Q: What is the target, and where does the binder sit on it?

A: It is a carrier domain-containing protein, possibly just one domain of it. An antibody Fv binds in the model to a patch of short helices and connecting loops. All structures and outcomes here are computed, with no affinity measurements behind them.

Q: The target sequence is MSLTHGKLIGYLRESLNIAHADSESELFSSGLLDSVSMVNLLAFVEQTTGLAIRAEDVTLENFDTPSRIIRFAEASA

The starting antibody is VH: EVQLVESGGGLVQPGGSLRLSCAASGFTLSRYEMHWVRQAPGKGLEWVASIITYSGSTSYADSVKGRFTISADTSKNTAYLQMNSLRAEDTAVYYCARNGFGEGLFGLDYWGQGTLVTVSS VL: DIQMTQSPSSLSASVGDRVTITCRASQSSLYLLAWYQQKPGKAPKLLIYSTGGRPSGVPSRFSGSRSGTDFTLTISSLQPEDFATYYCQQLHSSSGGRFTFGQGTKVEIK

Backbone model:
Amino acid sequence: MSLTHGKLIGYLRESLNIAHADSESELFSSGLLDSVSMVNLLAFVEQTTGLAIRAEDVTLENFDTPSRIIRFAEASA
Amino acid sequence: EVQLVESGGGLVQPGGSLRLSCAASGFTLSRYEMHWVRQAPGKGLEWVASIITYSGSTSYADSVKGRFTISADTSKNTAYLQMNSLRAEDTAVYYCARNGFGEGLFGLDYWGQGTLVTVSS
Amino acid sequence: DIQMTQSPSSLSASVGDRVTITCRASQSSLYLLAWYQQKPGKAPKLLIYSTGGRPSGVPSRFSGSRSGTDFTLTISSLQPEDFATYYCQQLHSSSGGRFTFGQGTKVEIK
Repeated sequence: MSLTHGKLIGYLRESLNIAHADSESELFSSGLLDSVSMVNLLAFVEQTTGLAIRAEDVTLENFDTPSRIIRFAEASA
Repeated sequence: EVQLVESGGGLVQPGGSLRLSCAASGFTLSRYEMHWVRQAPGKGLEWVASIITYSGSTSYADSVKGRFTISADTSKNTAYLQMNSLRAEDTAVYYCARNGFGEGLFGLDYWGQGTLVTVSS
Repeated sequence: DIQMTQSPSSLSASVGDRVTITCRASQSSLYLLAWYQQKPGKAPKLLIYSTGGRPSGVPSRFSGSRSGTDFTLTISSLQPEDFATYYCQQLHSSSGGRFTFGQGTKVEIK
């Protein structure tokens, strides 16, 4: 299973109501996500990719932008 | 050093109202999610309410929805819990706590000392 | 609503024992869970954040893990100061989010 920019940005815009999300939108460091939205995002990524995301992998380096999330998912496959 | 200090607890009759305050120091309230958690005597922890200070979004446990209101005044670095239509089962120590999500982690990383609310005729 | 079932409700153990406490979620989509320690008359203290993260100052004998819908707190070698009640807390992803605690586990030192 693969996570694409289109799927991820679509999810952010439609399900998490981040209307102008793009591949470089800072999700955590800008405050766009709250704790509820983060849980939903993690669930979406796991469901889409089949990955088991560990707490220590949830970092700004891996998760602060859609591009970083895609890169993390690809490296973990 | 991060500190949270609750105040405003006391004895109140059923149907009465009380406002709890949670004064924060050592961090800027506007970057965090703040919570109220209560513990009835001899019982476990019960989550009551949360506020995302930077968006204003609030959430409540079913047991208090419609009666309690959480708010924050970032100019005073203080969170509040307005409790109306109080019932005997609201008797508890009330804690305020900070969600560490502003630091990139989930968990209530700092807690106040608690303030006792007793609802009794 | 996601329900949390914490077990056991109490246990007695000796200093040096390995102790395991479990919280089970009713659905598999839960990923953020915290563990707290509470001593009598004191506020709770964060023990484990984000399922398996350990805050600075928390001894390494405490660890958290997840297997499916089961979340586990392990104390690898129980110490006298670990006499306390332990709670898990989860974030529910349903409608507006909820931060539900487990019922608690009282750990008594023999």

Numbering runs sequentially along each chain, with HC for heavy and LC for light. Residues without either label belong to the target. What holds the starting complex together?

A: HC Glu33 hydrogen-bonds to Ser35, HC Ile52 rests against Asp34, and HC Phe101 covers Phe28, Asp34, Ser35 and Met38. LC Leu32 and LC Leu91 meet Val39, LC Tyr31 lies against Leu42 and Glu46, and LC Arg66 forms a salt bridge with Glu46. Each round is compared with the template, the best design so far.

Q: What does HC Gly102Asp + Phe106Trp do?

A: It is predicted to bind far worse. Neither original CDR-H3 residue has a steady target contact, and the variant cannot be placed reliably. Losing a flexible glycine, adding charge or adding bulk could disturb the loop, but this round cannot distinguish them.

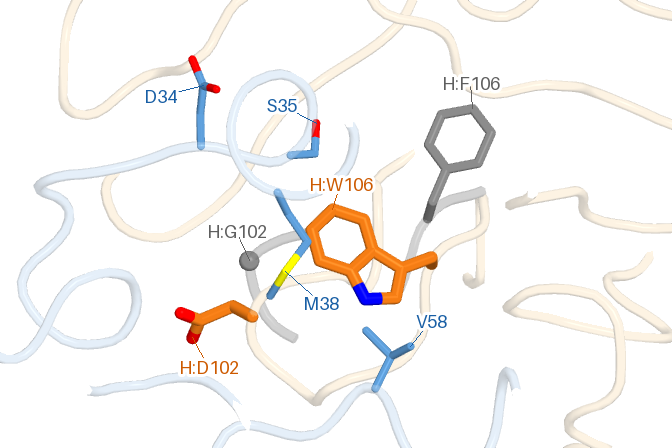
HC Gly102Asp + Phe106Trp near Asp34, Ser35, Met38 and Val58, with old side chains gray, new ones orange and target residues blue. Here and below, any dashes link polar atoms that lie close in one sampled model; a bond that most other predictions lack is treated as absent in the text.

Q: And LC Ser50Ala + Gly96Asp?

A: The predicted effect is neutral. LC position 50, in CDR-L2, only grazes Ala55 with either side chain. In CDR-L3, LC Gly96 brushes Val36, while the aspartate finds no lasting partner. Both positions seem peripheral.

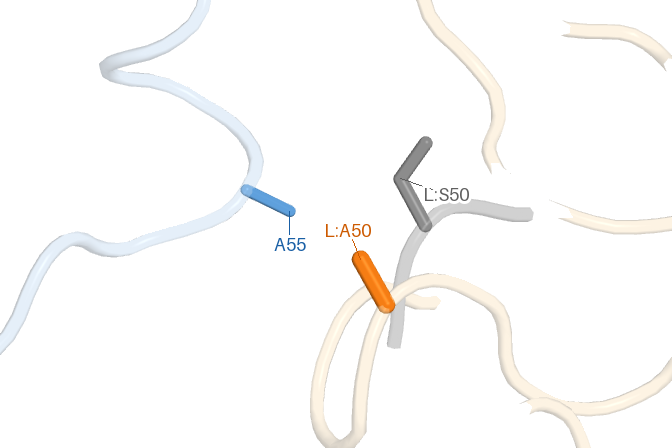
LC Ser50Ala beside Ala55.

Q: What about LC Thr51Ala?

A: It is about level by the score. Neither side chain at this CDR-L2 position consistently reaches the target, so the threonine's hydroxyl appears dispensable.

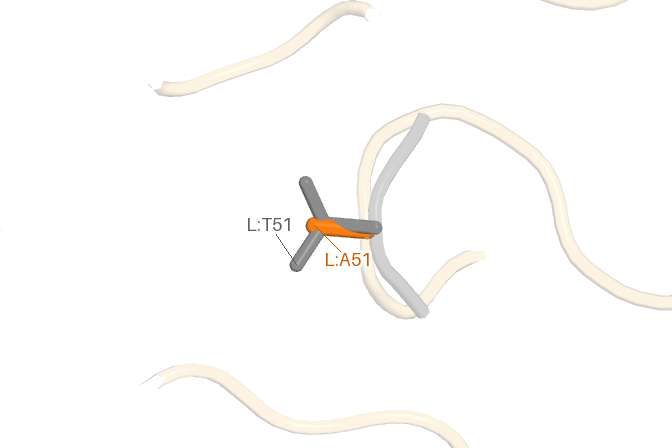
LC Thr51Ala, with no target residue close enough to draw.

Q: How does LC Tyr31Phe + Ser93Lys fare?

A: It is inferior by the score. In the template, LC Tyr31 of CDR-L1 lies against Leu42 and Glu46, and LC Ser93 of CDR-L3 skims Val39 and Asn40. The variant's placement is too uncertain to read contacts. Removing a hydroxyl near Glu46 or putting a long, charged side chain by Val39 might be responsible.

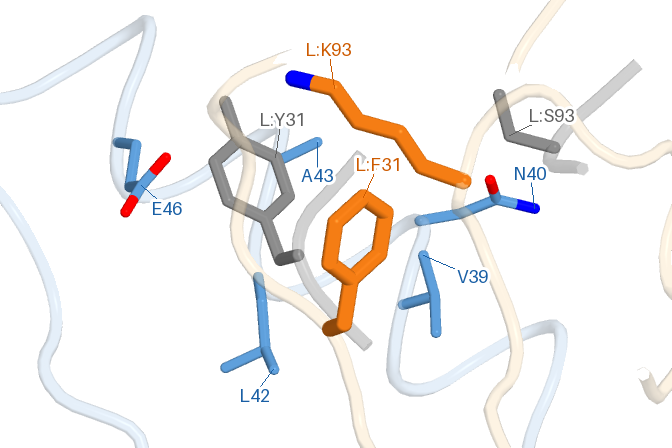
LC Tyr31Phe + Ser93Lys near Val39, Asn40, Leu42 and Glu46.

Q: What happens with HC Ile52Leu + Phe106Trp?

A: The pair is predicted to bind better and becomes the template. In CDR-H2, HC Ile52 touches only Asp34, whereas leucine also reaches Gly31 and Leu33, perhaps because it branches farther from the backbone. HC Trp106 meets Met38, which the smaller phenylalanine does not. HC Tyr54 gains Leu32, although HC Glu33 loses packing against Ser35 and LC Leu32 loses Val39. Either substitution could supply the gain. Since tryptophan is tolerated here, HC Gly102Asp becomes the likelier cause of the first round's loss.

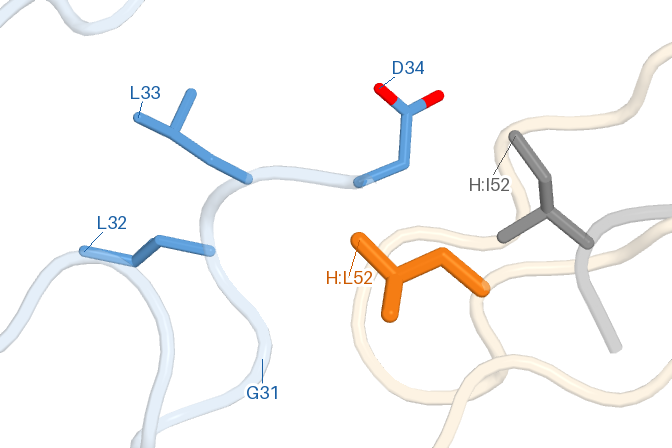
HC Ile52Leu beside Gly31, Leu32, Leu33 and Asp34.

Q: What comes of HC Tyr54Arg + Ser55Arg?

A: The predicted effect is positive, and both are carried forward. HC Arg54 keeps the tyrosine's contacts with Gly31 and Leu32 and adds hydrogen bonds to Ser30, including its backbone. Where HC Ser55 has no steady partner, arginine hydrogen-bonds to the backbone of Leu16 and Asn17 and lies against Asn17 and Leu32. Arginine's reach and multiple hydrogen-bond donors plausibly suit these exposed oxygens, though the pair shares the credit.

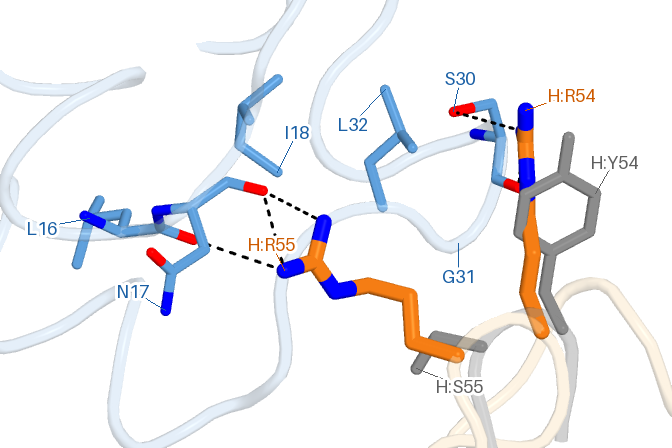
HC Tyr54Arg + Ser55Arg near Leu16, Asn17, Ser30, Gly31 and Leu32.

Q: And HC Gly104Met + LC Phe99Lys?

A: This variant is predicted to bind worse. HC Gly104 in CDR-H3 hardly reaches Leu60, while methionine spreads across Phe28, Val58, Thr59 and Leu60. But LC Phe99 in CDR-L3 rests on Ser35, and lysine gives that up. LC Leu32 also loses Val58, and LC Thr51 loses Ala55. Trading a ring for a charge may outweigh the new packing, or methionine may itself displace the light chain.

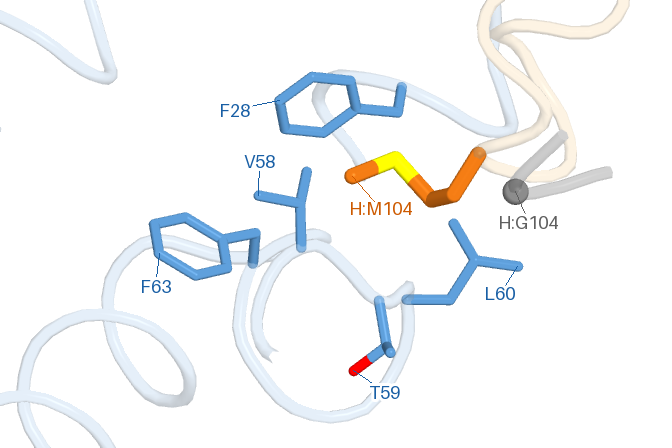
HC Gly104Met near Phe28, Val58, Thr59 and Leu60.

Q: What does LC Tyr31Arg + Leu91Ile give?

A: It is predicted to bind about as well as the template, which stays. LC Tyr31's hydrogen bond to Glu46 becomes an arginine salt bridge, with packing against Leu42. LC Ile91 settles against Ser35 and Val39, where the template's leucine only skims Val39. The contacts look richer, and they do not explain the lack of gain.

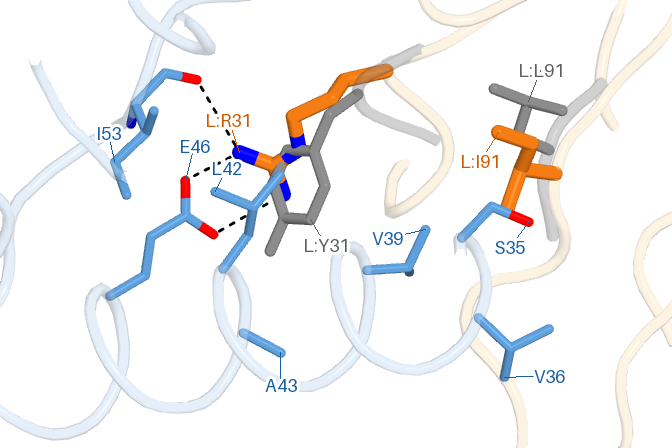
LC Tyr31Arg + Leu91Ile near Ser35, Val39, Leu42 and Glu46.

Q: What about HC Glu33Tyr?

A: The predicted effect is strongly negative, and no dependable binding arrangement emerges. HC Glu33, in CDR-H1, hydrogen-bonds to both the side chain and backbone of Ser35, despite sitting near the like-charged Asp34. Tyrosine removes that repulsion, but a bulky ring probably cannot reproduce the carboxylate's bonding geometry. This single substitution marks the glutamate as a likely anchor.

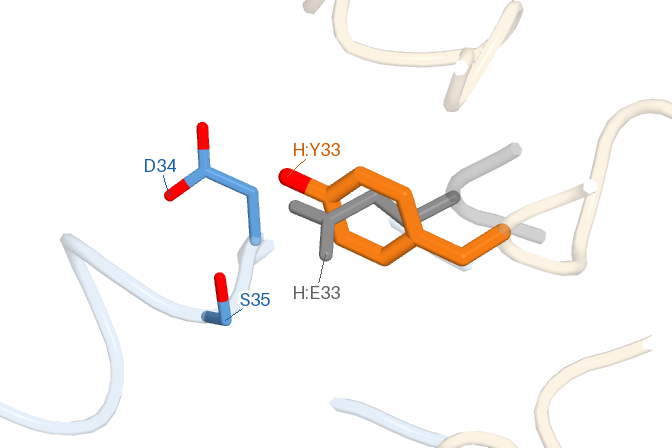
HC Glu33Tyr beside Asp34 and Ser35.

Q: How does HC Leu52Glu + Arg54Lys do?

A: It is far inferior by the score. Glutamate loses the leucine's contacts with Gly31 and Leu33 and keeps only Asp34, placing acid against acid. Lysine retains Gly31 and the bond to Ser30's backbone, but loses the other Ser30 bond and Leu32. Both changes loosen contact with the same loop, so either could contribute.

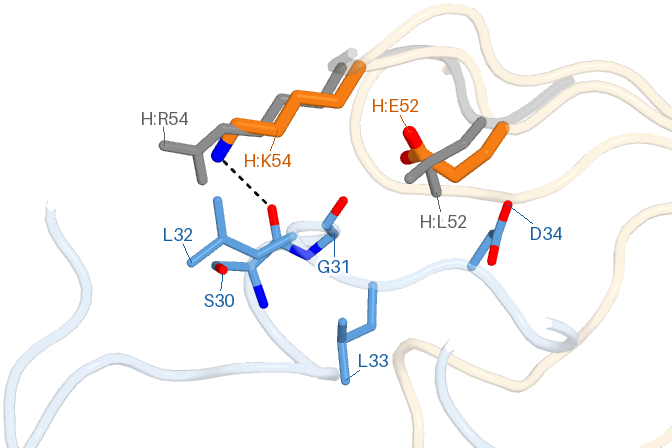
HC Leu52Glu + Arg54Lys along the stretch from Ser30 to Asp34.

Q: And HC Leu52Asn + Arg55Gly?

A: Binding is predicted to be much worse. Asparagine also keeps only Asp34, suggesting that even an uncharged polar group replaces leucine poorly. Glycine gives up all of HC Arg55's contacts with Leu16, Asn17 and Leu32, and LC Ser93 loses Val39. This round alone cannot apportion the loss.

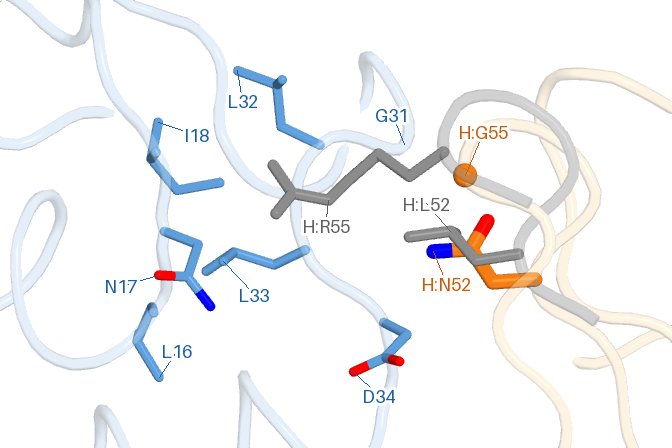
HC Leu52Asn + Arg55Gly near Leu16, Asn17 and Gly31 through Asp34.

Q: What is the effect of HC Arg54Tyr + Ser57Asp?

A: The predicted effect is negative. The restored tyrosine touches Leu32 but lacks the arginine's Ser30 bonds and Gly31 contact. HC Ser57, also in CDR-H2, sits at the edge of Asp34, so aspartate there brings like charges together. HC Arg55 also loses its bond to Asn17. Lost hydrogen bonds and repulsion are both plausible causes.

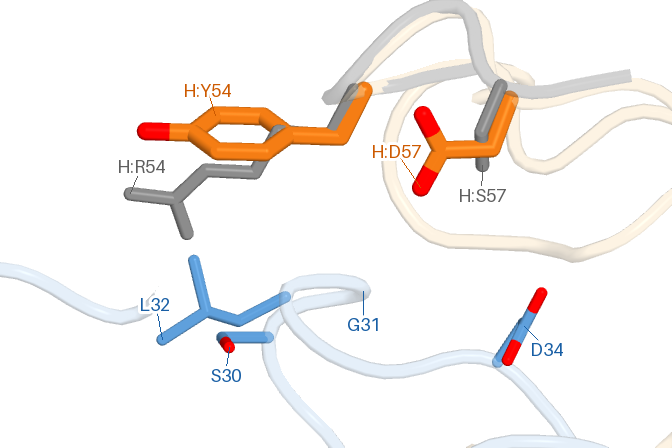
HC Arg54Tyr + Ser57Asp near Ser30, Gly31, Leu32 and Asp34.

Q: What about HC Arg55Gly alone?

A: The score is essentially unchanged, and the template keeps arginine. Glycine loses the bonds to Leu16 and Asn17 and the packing on Leu32, so these apparently add little overall. That points to HC Leu52Asn as the main cause of their joint loss, and to HC Tyr54Arg as the likelier source of the two-arginine gain.

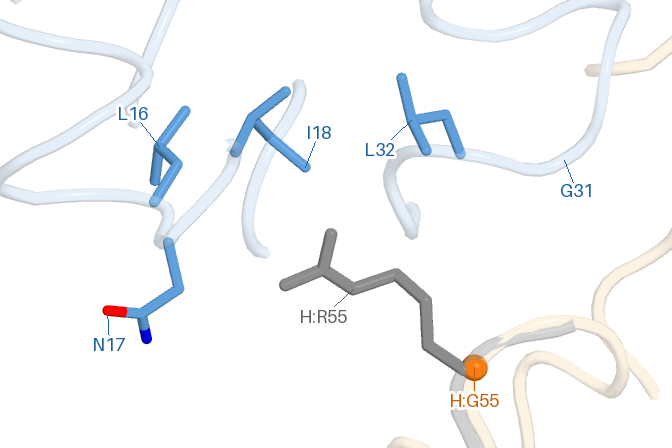
HC Arg55Gly near Leu16, Asn17 and Leu32.

Q: How does HC Leu52Phe + LC Tyr31Ser turn out?

A: It is inferior by the score. Phenylalanine preserves the contacts with Gly31, Leu33 and Asp34, but its neighbors shift. HC Arg55 gains a salt bridge with Asp34 and loses its Asn17 bond, while HC Arg54 loses Leu32 and one Ser30 bond. LC Ser31 only brushes Val39 and lacks the tyrosine's bond to Glu46. The larger ring, the lost Glu46 bond or both may be at fault.

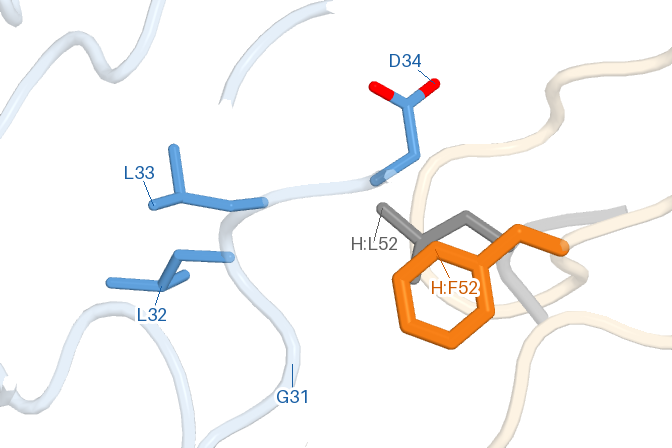
HC Leu52Phe beside Gly31, Leu32, Leu33 and Asp34.

Q: And HC Leu52Ile + Asn99Ser?

A: The pair is predicted to bind far worse. Isoleucine again touches only Asp34, and each CDR-H2 arginine loses a hydrogen bond. HC position 99, in CDR-H3, makes only glancing contact with Ser35 as either asparagine or serine. The contacts suggest that leucine's shape matters as well as its hydrophobicity, but the serine may also contribute.

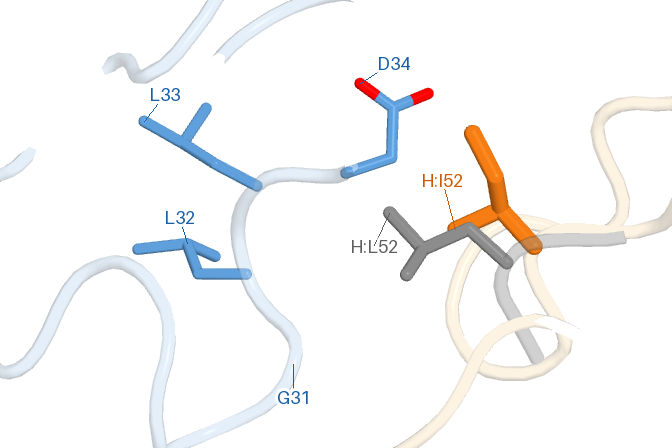
HC Leu52Ile beside Gly31, Leu32, Leu33 and Asp34.

Q: What does HC Asn99Leu do?

A: It is superior by the score and becomes the template. Like asparagine, leucine only grazes Ser35, so direct contact does not explain the gain. Elsewhere, HC Arg55 gains packing on Leu33 and Asp34 and a salt bridge with Asp34. Meanwhile HC Arg31 loses a bond to Ser29's backbone, HC Arg54 loses one to Ser30, and HC Leu52 loses Leu33. Leucine may act indirectly, by changing how the antibody's loops pack.

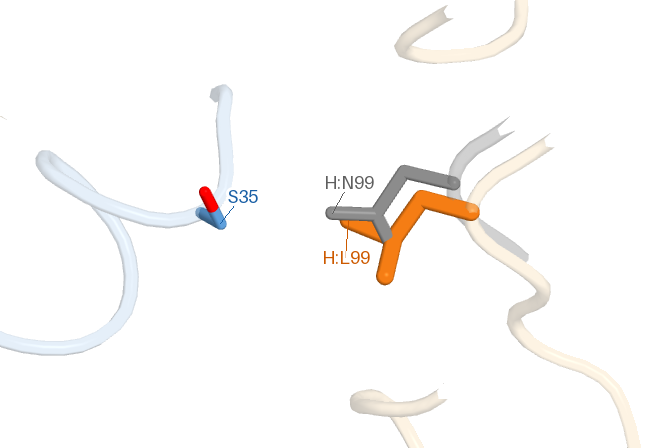
HC Asn99Leu beside Ser35.

Q: Which design is best overall?

A: The one carrying HC Ile52Leu + Tyr54Arg + Ser55Arg + Asn99Leu + Phe106Trp, with the light chain unchanged. It is predicted to bind far better than the start, and its interface is modelled with confidence.

Its sequence is VH: EVQLVESGGGLVQPGGSLRLSCAASGFTLSRYEMHWVRQAPGKGLEWVASILTRRGSTSYADSVKGRFTISADTSKNTAYLQMNSLRAEDTAVYYCARLGFGEGLWGLDYWGQGTLVTVSS VL: DIQMTQSPSSLSASVGDRVTITCRASQSSLYLLAWYQQKPGKAPKLLIYSTGGRPSGVPSRFSGSRSGTDFTLTISSLQPEDFATYYCQQLHSSSGGRFTFGQGTKVEIK

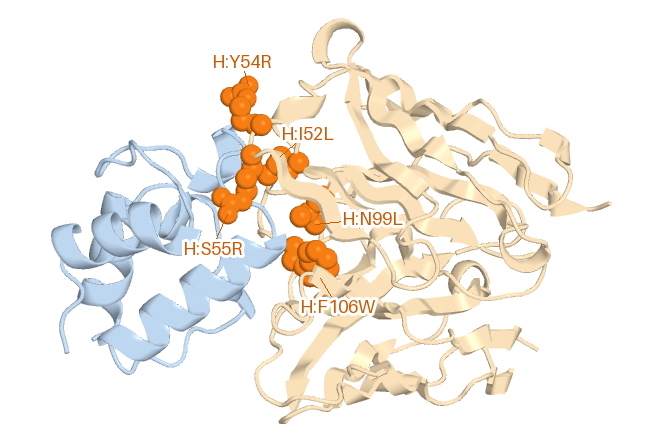
The whole final complex, with the target pale blue, the binder pale orange and side chains that differ from the start as orange spheres.

Q: What does this target want from a binder?

A: The predictions favor a close fit to the stretch from Ser30 to Ser35. That means glutamate at HC 33 to hydrogen-bond with Ser35, leucine at HC 52 against Gly31 and Asp34, and arginine at HC 54 to reach Ser30's backbone. HC Arg55 pairs with Asp34 in the final model, though it was dispensable in the preceding template. Leucine is favored at HC 99, probably for indirect reasons.

Nonpolar side chains cover the neighboring surface: HC Phe101 and HC Leu105 around Phe28 and Leu60, HC Trp106 at Ser35, and LC Leu91 at Val36 and Val39. At LC 31, a side chain able to bond with Glu46, such as tyrosine or arginine, appears preferable.

The predictions disfavor tyrosine at HC 33. With less certainty, because the substitutions come in pairs, they also disfavor polar or differently shaped residues at HC 52, new acidic residues near Asp34, aspartate at HC 102, and lysine at LC 93 or LC 99.